# Substitutions in an antibody Fv directed at a LysR family regulator

The starting design is an antibody Fv modelled against a LysR family transcriptional regulator from Leuconostoc mesenteroides, whose sequence here may represent a single domain. All structures and binding effects described are computed, not measured.

Target: MEIKQLEYFVTAHNCGSLSKAAAKLFTTQPNVSRVIKLFEQELGSPLFERTSKGLKLTAYGKSIYSYAKKF

Starting design: VH: DVQLVESGGGLVQPGGSRKLSCAASGFTISSYTMHWVRQAPEMGLEWVAYIQRLLGLKYYGDTVKGRFTISRDNPKNTLFLQMTSLRSEDTAMYYCARGMVLKYISVNAMDYWGQGTSVTVSS VL: NIMLTQSPSSLAVSAGERVTMSCKSTQSLYFSSNGRYRLAWYQQKPGQSPKLLIYWASTRDSGVPDRFTGSGSGTDFTLTINSVQPEDLAVYYCHQHNLYSTFGGGTKLEIK

In silico complex, binder last:
Amino acid sequence: MEIKQLEYFVTAHNCGSLSKAAAKLFTTQPNVSRVIKLFEQELGSPLFERTSKGLKLTAYGKSIYSYAKKF
Amino acid sequence: DVQLVESGGGLVQPGGSRKLSCAASGFTISSYTMHWVRQAPEMGLEWVAYIQRLLGLKYYGDTVKGRFTISRDNPKNTLFLQMTSLRSEDTAMYYCARGMVLKYISVNAMDYWGQGTSVTVSS
Amino acid sequence: NIMLTQSPSSLAVSAGERVTMSCKSTQSLYFSSNGRYRLAWYQQKPGQSPKLLIYWASTRDSGVPDRFTGSGSGTDFTLTINSVQPEDLAVYYCHQHNLYSTFGGGTKLEIK
Repeated sequence: MEIKQLEYFVTAHNCGSLSKAAAKLFTTQPNVSRVIKLFEQELGSPLFERTSKGLKLTAYGKSIYSYAKKF
Repeated sequence: DVQLVESGGGLVQPGGSRKLSCAASGFTISSYTMHWVRQAPEMGLEWVAYIQRLLGLKYYGDTVKGRFTISRDNPKNTLFLQMTSLRSEDTAMYYCARGMVLKYISVNAMDYWGQGTSVTVSS
Repeated sequence: NIMLTQSPSSLAVSAGERVTMSCKSTQSLYFSSNGRYRLAWYQQKPGQSPKLLIYWASTRDSGVPDRFTGSGSGTDFTLTINSVQPEDLAVYYCHQHNLYSTFGGGTKLEIK
């Protein structure tokens, strides 16, 4: 569970889009969104925010991304 | 049965150090976010720290950040609070508490508490 | 930092009366990831450790009597005891559990 949540989170950031991440992960965009929301509940804070330019890490998301790159 | 038993309190001089322990039974400590909460005499509750179940990330209240360290020993099923540079304001009953988990969803309201261990910082 | 203000600081009522106490947050406690408010209520009887009553603002923990009701949204939350019993003598604390936790200052309930 934890490895899948990390993989989905990292992929979503690297792709910049939940739809593109879903394609890369061979799954649906609603499933990627659901897995990321479960990860946020476990960690206790939102990891992404939506901007006019798309998907952007929160300050907390940046710290988790730095941690996740070591796995 | 879920139990949390704190130990390691006592009298300590200002500037001193103390390591508190919380022995957990009836559950695996690494499966839950674990907290320290303190209560000064005749005062309210103050959150001190937690260690997160998923990644083991540690978070501290502003009044203790830099002086206290939360840790756990998973094989011994024990939570710790290492306290250094103690001040009179740190005098309190120290509770360990378990963050709630419902069907693999962290809620982090504290559903089980120990009876506490008392720390007195006095000359 | 999110601060919680509880009011009143104390009150005394007769058994059987309805009691309402307030917890106000400096920021919304809404968590968009699950649609819940991250607010809990605890009861601390004299000489005892705190006991969880309510989580997610309005969900009673297992075994908590029906007379305890949590309500509210956004920044304003309420604990209601519909028919106070003598054993409800306690201090009641609200607690927000965002990334960093805070507690309110407590409301002391006495029974006349």

Heavy- and light-chain residues carry the prefixes H: and L:, and target residues have no prefix. Numbering is sequential along each chain and follows no antibody scheme.

The Fv sits across a helix ending at L43, the G44–P46 loop after it, and a helix bearing Y60 and Y67. In CDR-H2, H:R53 forms a salt bridge with E42, H:L54 touches E2 and E42, H:L55 lies against L43 and Y67, H:L57 also meets Y67, and H:Y59 hydrogen-bonds to Y60. In CDR-H3, H:I105 rests on Q41 and H:S106 hydrogen-bonds to E42.

In CDR-L1, L:F31 covers E40, Q41 and the loop, L:N34 touches Q41, and L:S33 and L:R38 hydrogen-bond to E40 and the G44 backbone, respectively. L:L99 of CDR-L3 contacts Y60. Each candidate is made from, and compared with, the best design so far, called the parent sequence.

## F to V at position L:31

Binding-wise, the F to V variant at L:31 is predicted to be severely impaired. The parent's ring spans E40, Q41, G44, S45 and P46, where the helix runs into the loop. With valine, the complex cannot be placed reliably, so its contacts are unknown. A short, branched side chain probably cannot cover this surface. L:F31 is retained.

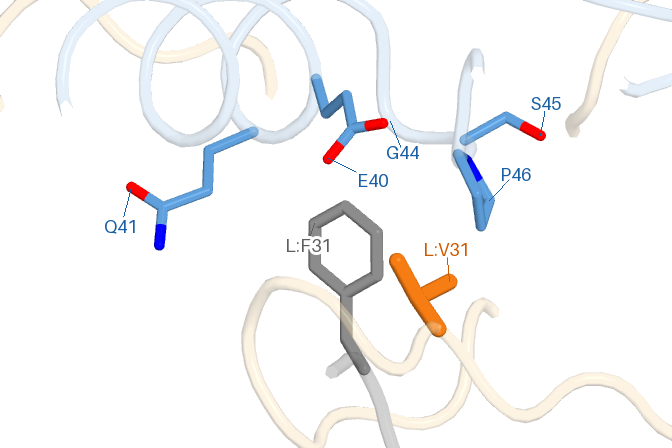
F to V at L:31, with the old side chain in gray, the new one in orange, and target residues E40, Q41 and G44–P46 in blue. In every panel, a dashed line is a polar contact in that particular model; the text counts only contacts that most of the models share.

## S to N at position L:33

As for S to N at L:33, the binder is expected to bind about as well as before. Asparagine keeps serine's hydrogen bond to E40 and adds one to the K37 backbone, while L:F31 loses contact with S45. The gain and loss may offset each other, and either small polar residue appears to suit the site. The parent sequence keeps serine.

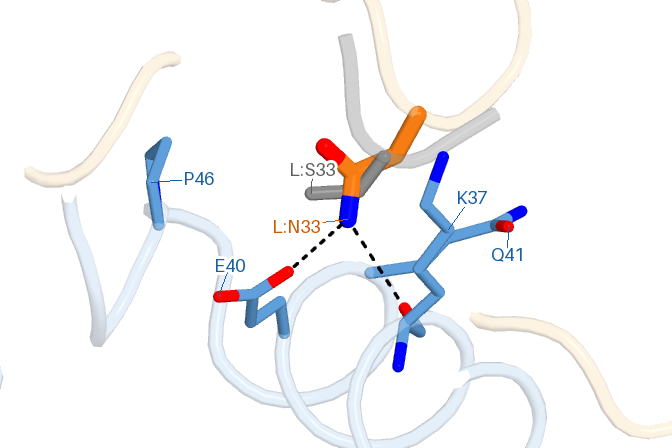
S to N at L:33, with K37, E40, Q41 and P46.

## Q to L at position H:52, L to V at position H:54 and N to T at position L:98

Scoring these substitutions together suggests better binding to the target. H:Q52 only grazes E42, L43 and Y60, whereas leucine settles against the Y60 ring. Valine at H:54 gives up E2, keeps E42 and gains the nonpolar M1 and L43. L:N98 hardly reaches G44, while threonine hydrogen-bonds to S45 through its backbone.

Elsewhere, H:L55 gains M1, H:Y59 hydrogen-bonds to S63, and H:S106 forms a backbone-to-backbone bond with Q41. The H:R53–E42 salt bridge and the bond from L:R38 to G44 are lost. Closer nonpolar packing may outweigh these losses, but this comparison cannot apportion credit. All three substitutions enter the parent sequence.

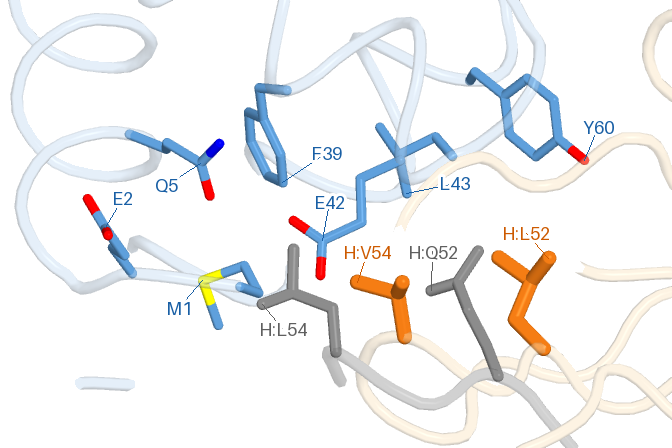
L to V at H:54 and Q to L at H:52, with M1, E2, Q5, F39, E42, L43 and Y60.

## S to R at position H:106

Binding-wise, the S to R variant at H:106 is predicted to be impaired. Both residues keep the backbone bond with Q41. Arginine exchanges serine's hydrogen bond to the E42 backbone for one to the L43 backbone and lies against L43 and G44, while H:R53 recovers its salt bridge with E42. The added contacts do not compensate, which suggests that a compact side chain fits this helix end better than a long, charged one. Serine stays.

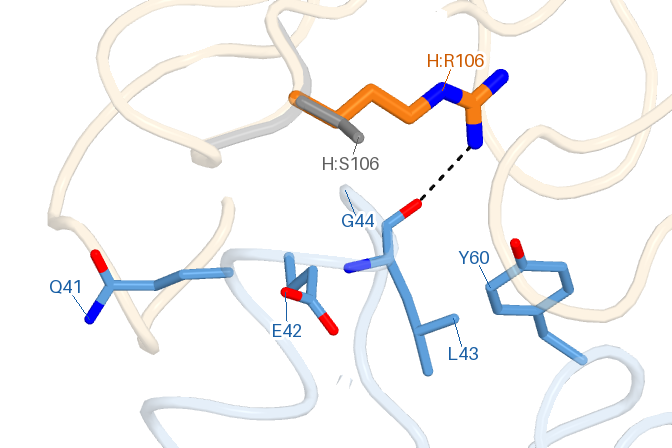
S to R at H:106, with Q41–G44 and Y60.

## L to F at position H:52

As for L to F at H:52, the binder ends up with weaker predicted binding. The ring keeps Y60 and reaches L43, and H:S106 gains contacts with E42 and L43. However, H:V54 loses E42, H:L57 loses Y67, and L:R38 loses a hydrogen bond to S45 present in the parent. The extra bulk may shift CDR-H2 at its neighbours' expense. Leucine is kept.

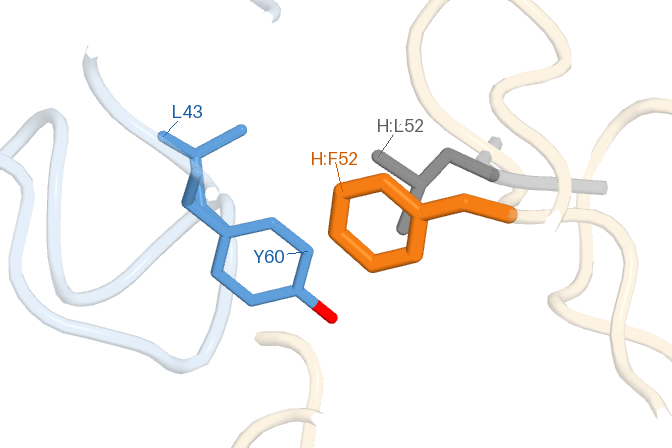
L to F at H:52, with L43 and Y60.

## F to G at position L:31

Scoring F to G at L:31 suggests much poorer binding to the target. Glycine removes the side chain that covers E40, Q41 and G44–P46, and may also loosen CDR-L1. As with valine, no dependable binding arrangement emerges, supporting the inference that the ring anchors the light chain. The parent sequence is unchanged.

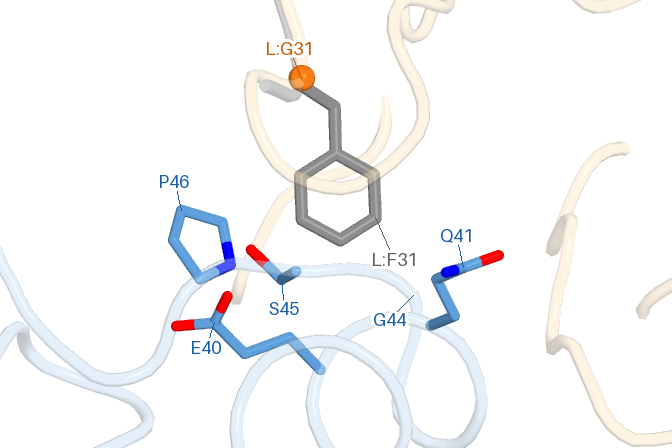
F to G at L:31, with the variant laid onto the parent's pose beside E40, Q41 and G44–P46.

## V to L at position H:54

Binding-wise, the V to L variant at H:54 is predicted to be impaired. Valine touches M1, E42 and L43, but the restored leucine reaches only M1. Valine branches closer to the backbone, which seems to fit this spot better. This reversion isolates one of the earlier combined substitutions and shows that valine contributes in this background, so it remains.

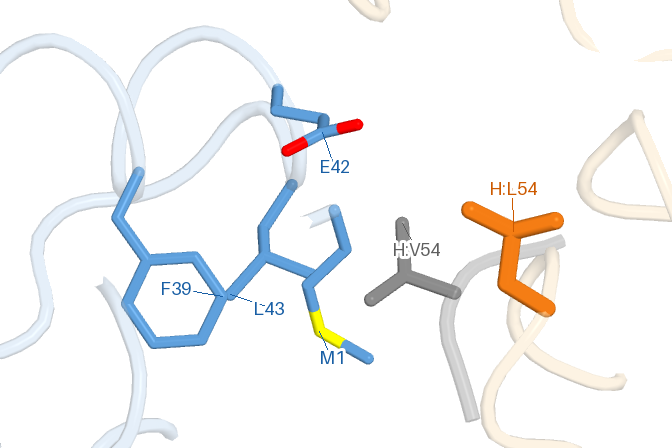
V to L at H:54, with M1, F39, E42 and L43.

## F to L at position L:31

As for F to L at L:31, the binder is expected to bind worse. Leucine still covers G44, S45 and P46 but misses E40 and Q41, and L:S33 loses its hydrogen bond to E40. The penalty is milder than with valine or glycine. Leucine appears large enough to hold the loop, while bridging to the helix takes the broader ring. Phenylalanine stays.

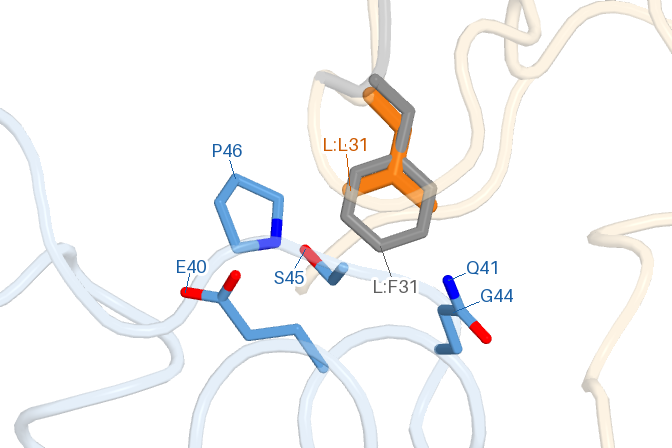
F to L at L:31, with E40, Q41 and G44–P46.

## L to V at position H:52

Scoring L to V at H:52 suggests poorer binding to the target. The shorter side chain only brushes Y60, and H:V54 loses M1, E42 and L43. Taken with the phenylalanine result, this points to a size preference, with leucine reaching Y60 while leaving H:V54 well seated. H:L52 is retained.

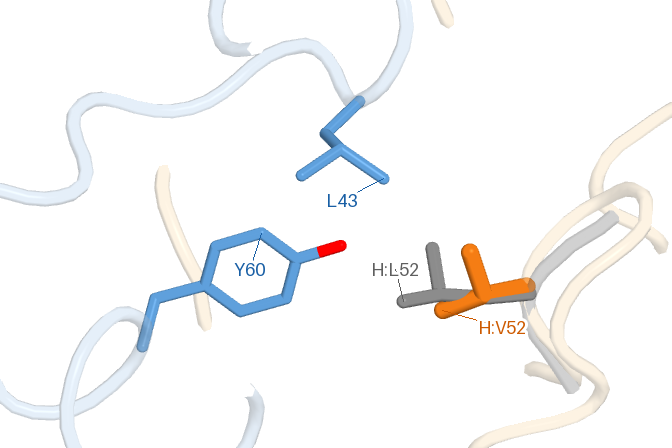
L to V at H:52, with L43 and Y60.

## L to F at position L:99

Binding-wise, the L to F variant at L:99 is predicted to be improved. The parent's leucine touches A59 and Y60, and phenylalanine keeps both while extending to S63. H:Y104 also gains contact with target L38, although L:R38 loses its hydrogen bond to S45. A broad ring plausibly covers more of this helix face, beside a small alanine and an aromatic tyrosine. L:F99 joins the parent sequence.

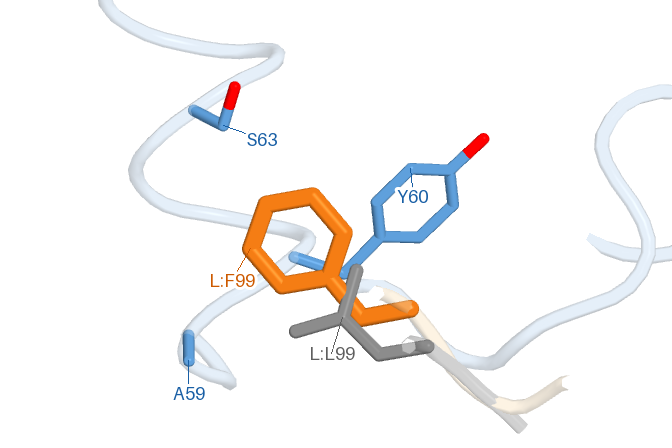
L to F at L:99, with A59, Y60 and S63.

## Y to F at position H:50

As for Y to F at H:50, the binder ends up with weaker predicted binding. This CDR-H2 tyrosine makes only glancing contact with Y60, and without the hydroxyl it has no persistent target contact. L:F99 loses S63, while L:R38 regains its bond to S45. The hydroxyl may help position nearby residues, but the contacts do not establish this. Tyrosine is kept.

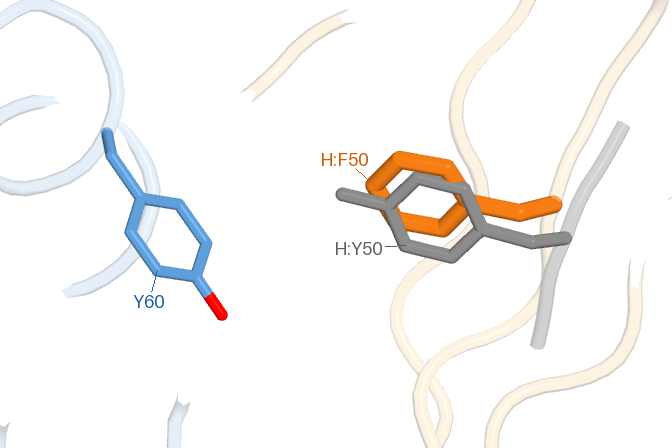
Y to F at H:50, with Y60.

## R to K at position L:38

Scoring R to K at L:38 suggests poorer binding to the target. Arginine rests against P46, whereas lysine hydrogen-bonds to the G44 backbone. H:Y59 gains contact with Y60, but H:N108 of CDR-H3 loses its hydrogen bond to the L43 backbone and L:F99 loses S63. Keeping the positive charge is not sufficient, and fit against this uncharged loop may matter more. Lysine is not adopted.

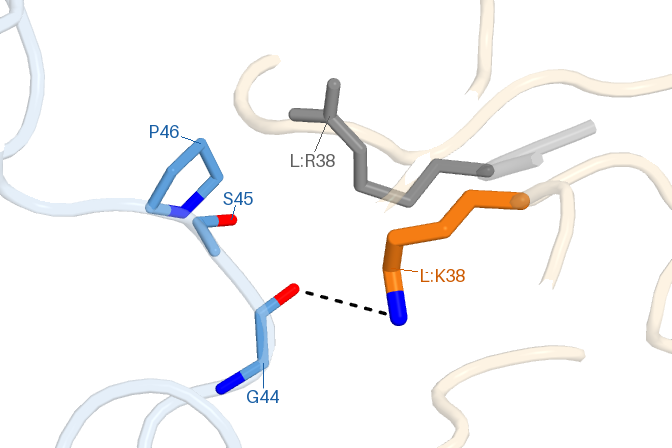
R to K at L:38, with G44, S45 and P46.

## H to Y at position L:97

Binding-wise, the H to Y variant at L:97 is predicted to be impaired. Either residue at this CDR-L3 position only skims S45. L:R38 regains its bond to S45 and L:F99 loses S63. Direct contacts do not explain the result, though the larger ring might disturb packing within the Fv. Histidine stays.

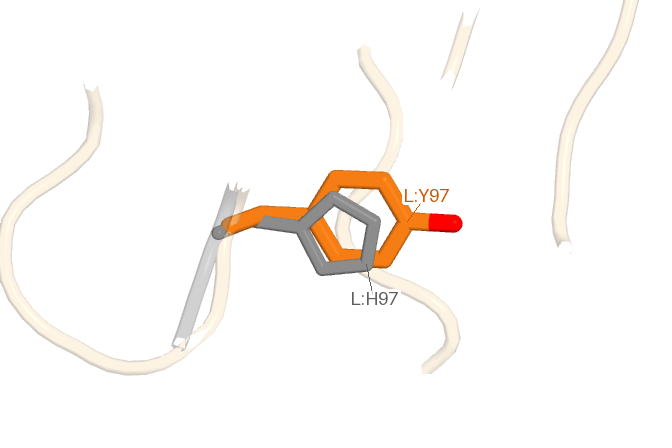
H to Y at L:97, with no target residue near enough to be drawn.

## L to F at position H:55

As for L to F at H:55, predicted binding is about the same as before. Phenylalanine keeps leucine's contacts with M1 and Y67 and reaches the nonpolar L6 and F39. H:I105 gains Q41, but H:Y104 loses target L38 and L:F99 loses S63. This hydrophobic patch seems to accept a ring without net benefit, so leucine remains.

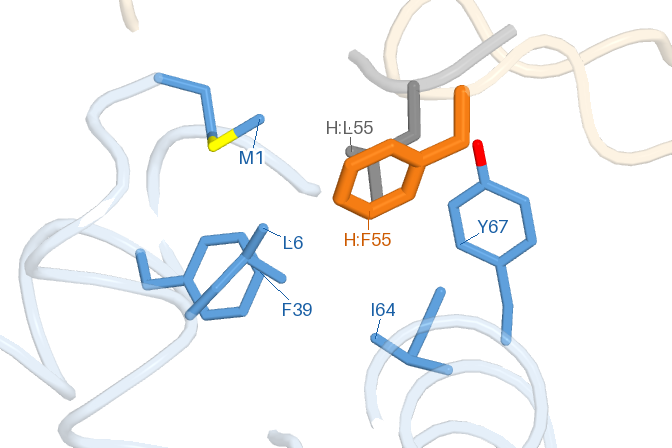
L to F at H:55, with M1, L6, F39, I64 and Y67.

## R to L at position L:38

Scoring R to L at L:38 suggests better binding to the target. The contact moves from P46 to S45, and H:I105 comes to rest on Q41. The G44–P46 loop offers no charged partner for arginine or lysine, so a shorter, neutral side chain may sit there without the cost of partly burying a charge. L:L38 is carried into the parent sequence.

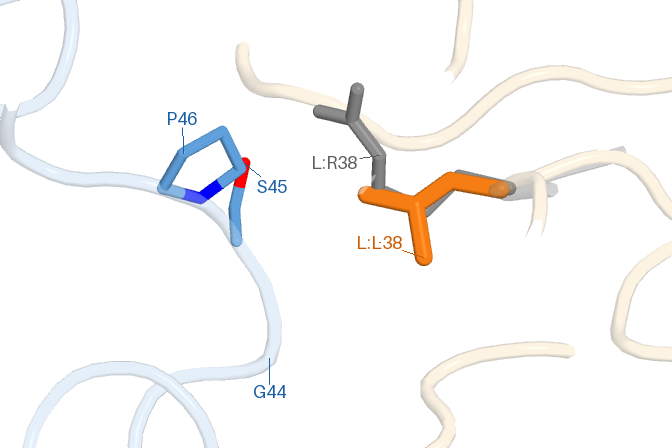
R to L at L:38, with G44, S45 and P46.

## S to R at position H:106, with L:L38 and L:F99

Binding-wise, S to R at H:106 is predicted to leave this parent severely impaired. Arginine again keeps the Q41 bond, trades the E42 backbone for that of L43, and lies against L43 and G44. H:N108 shifts its backbone partner from L43 to G44, H:R53 loses its bond to the E42 backbone, and L:L38 loses S45, while L:N34 gains Q41.

Arginine appears to displace H:N108 and unsettle the surrounding contacts. No salt bridge is recovered this time, which may contribute to the larger penalty. Serine is retained.

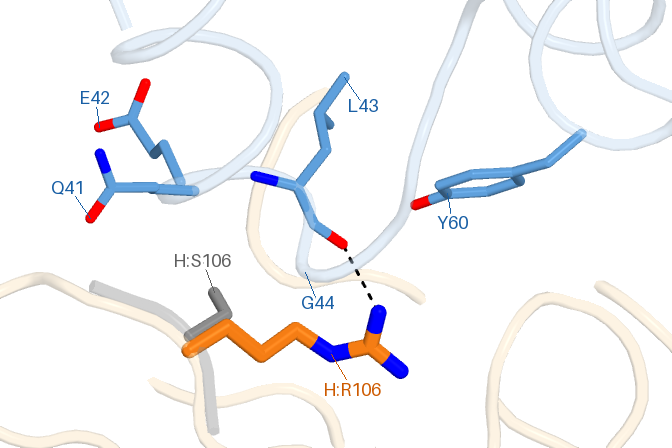
S to R at H:106 in the updated parent, with Q41–G44 and Y60.

## L to F at position L:38

As for L to F at L:38, the binder is expected to bind much worse. The ring contacts G44 in place of S45, H:I105 loses Q41, and H:N108 loses its bond to the L43 backbone. New contacts from H:Y59 to Y60 and from the L:S33 backbone to Q41 do not compensate. Hydrophobicity alone is therefore insufficient, and the rigid ring probably crowds the space beside CDR-H3. Leucine stays.

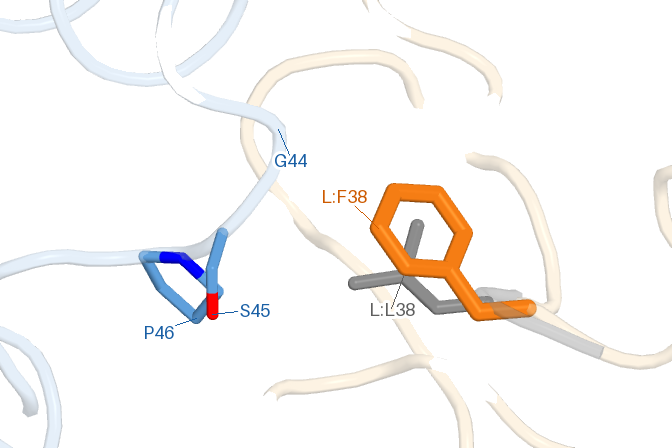
L to F at L:38, with G44, S45 and P46.

## The best design and what the target favors

The best design carries Q to L at H:52, L to V at H:54, R to L at L:38, N to T at L:98 and L to F at L:99. It is predicted to bind far better than the starting design, and its interface is modelled with confidence.

Best design: VH: DVQLVESGGGLVQPGGSRKLSCAASGFTISSYTMHWVRQAPEMGLEWVAYILRVLGLKYYGDTVKGRFTISRDNPKNTLFLQMTSLRSEDTAMYYCARGMVLKYISVNAMDYWGQGTSVTVSS VL: NIMLTQSPSSLAVSAGERVTMSCKSTQSLYFSSNGRYLLAWYQQKPGQSPKLLIYWASTRDSGVPDRFTGSGSGTDFTLTINSVQPEDLAVYYCHQHTFYSTFGGGTKLEIK

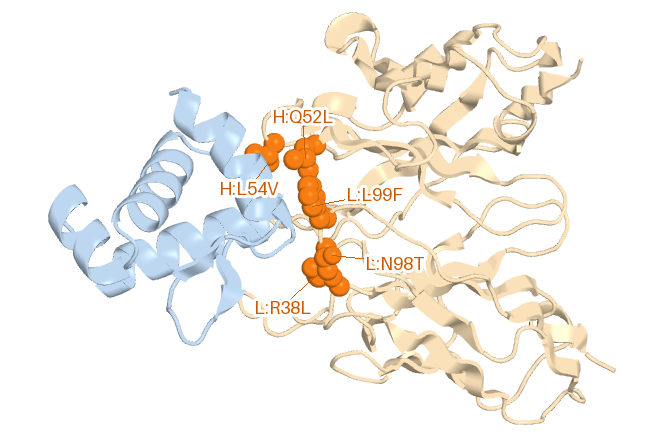
The whole final complex, with the target in pale blue, the binder in pale orange and side chains that differ from the start as orange spheres.

At the helix end and loop from E40 to P46, the predictions favor a broad aromatic ring at L:31, a medium aliphatic residue at L:38, and small polar residues at L:33 and H:106. Hydrogen bonds from H:R53, H:S106 and H:N108 address the target backbone at Q41–L43, and the L:T98 backbone bonds to S45, although threonine's own contribution is not isolated.

On the neighbouring surface, the predictions favor nonpolar side chains of matched size: valine at H:54 against M1, E42 and L43, leucine at H:52 near Y60, and phenylalanine at L:99 over A59 and Y60. Either leucine or phenylalanine serves at H:55, by M1 and Y67.

The predictions disfavor shrinking L:31, enlarging H:54, resizing H:52 in either direction, and placing arginine at H:106 or a positive charge or ring at L:38. They also favor keeping H:Y50 and L:H97 despite their marginal contacts. Across these candidates, an added contact tends not to help when neighbouring residues lose theirs.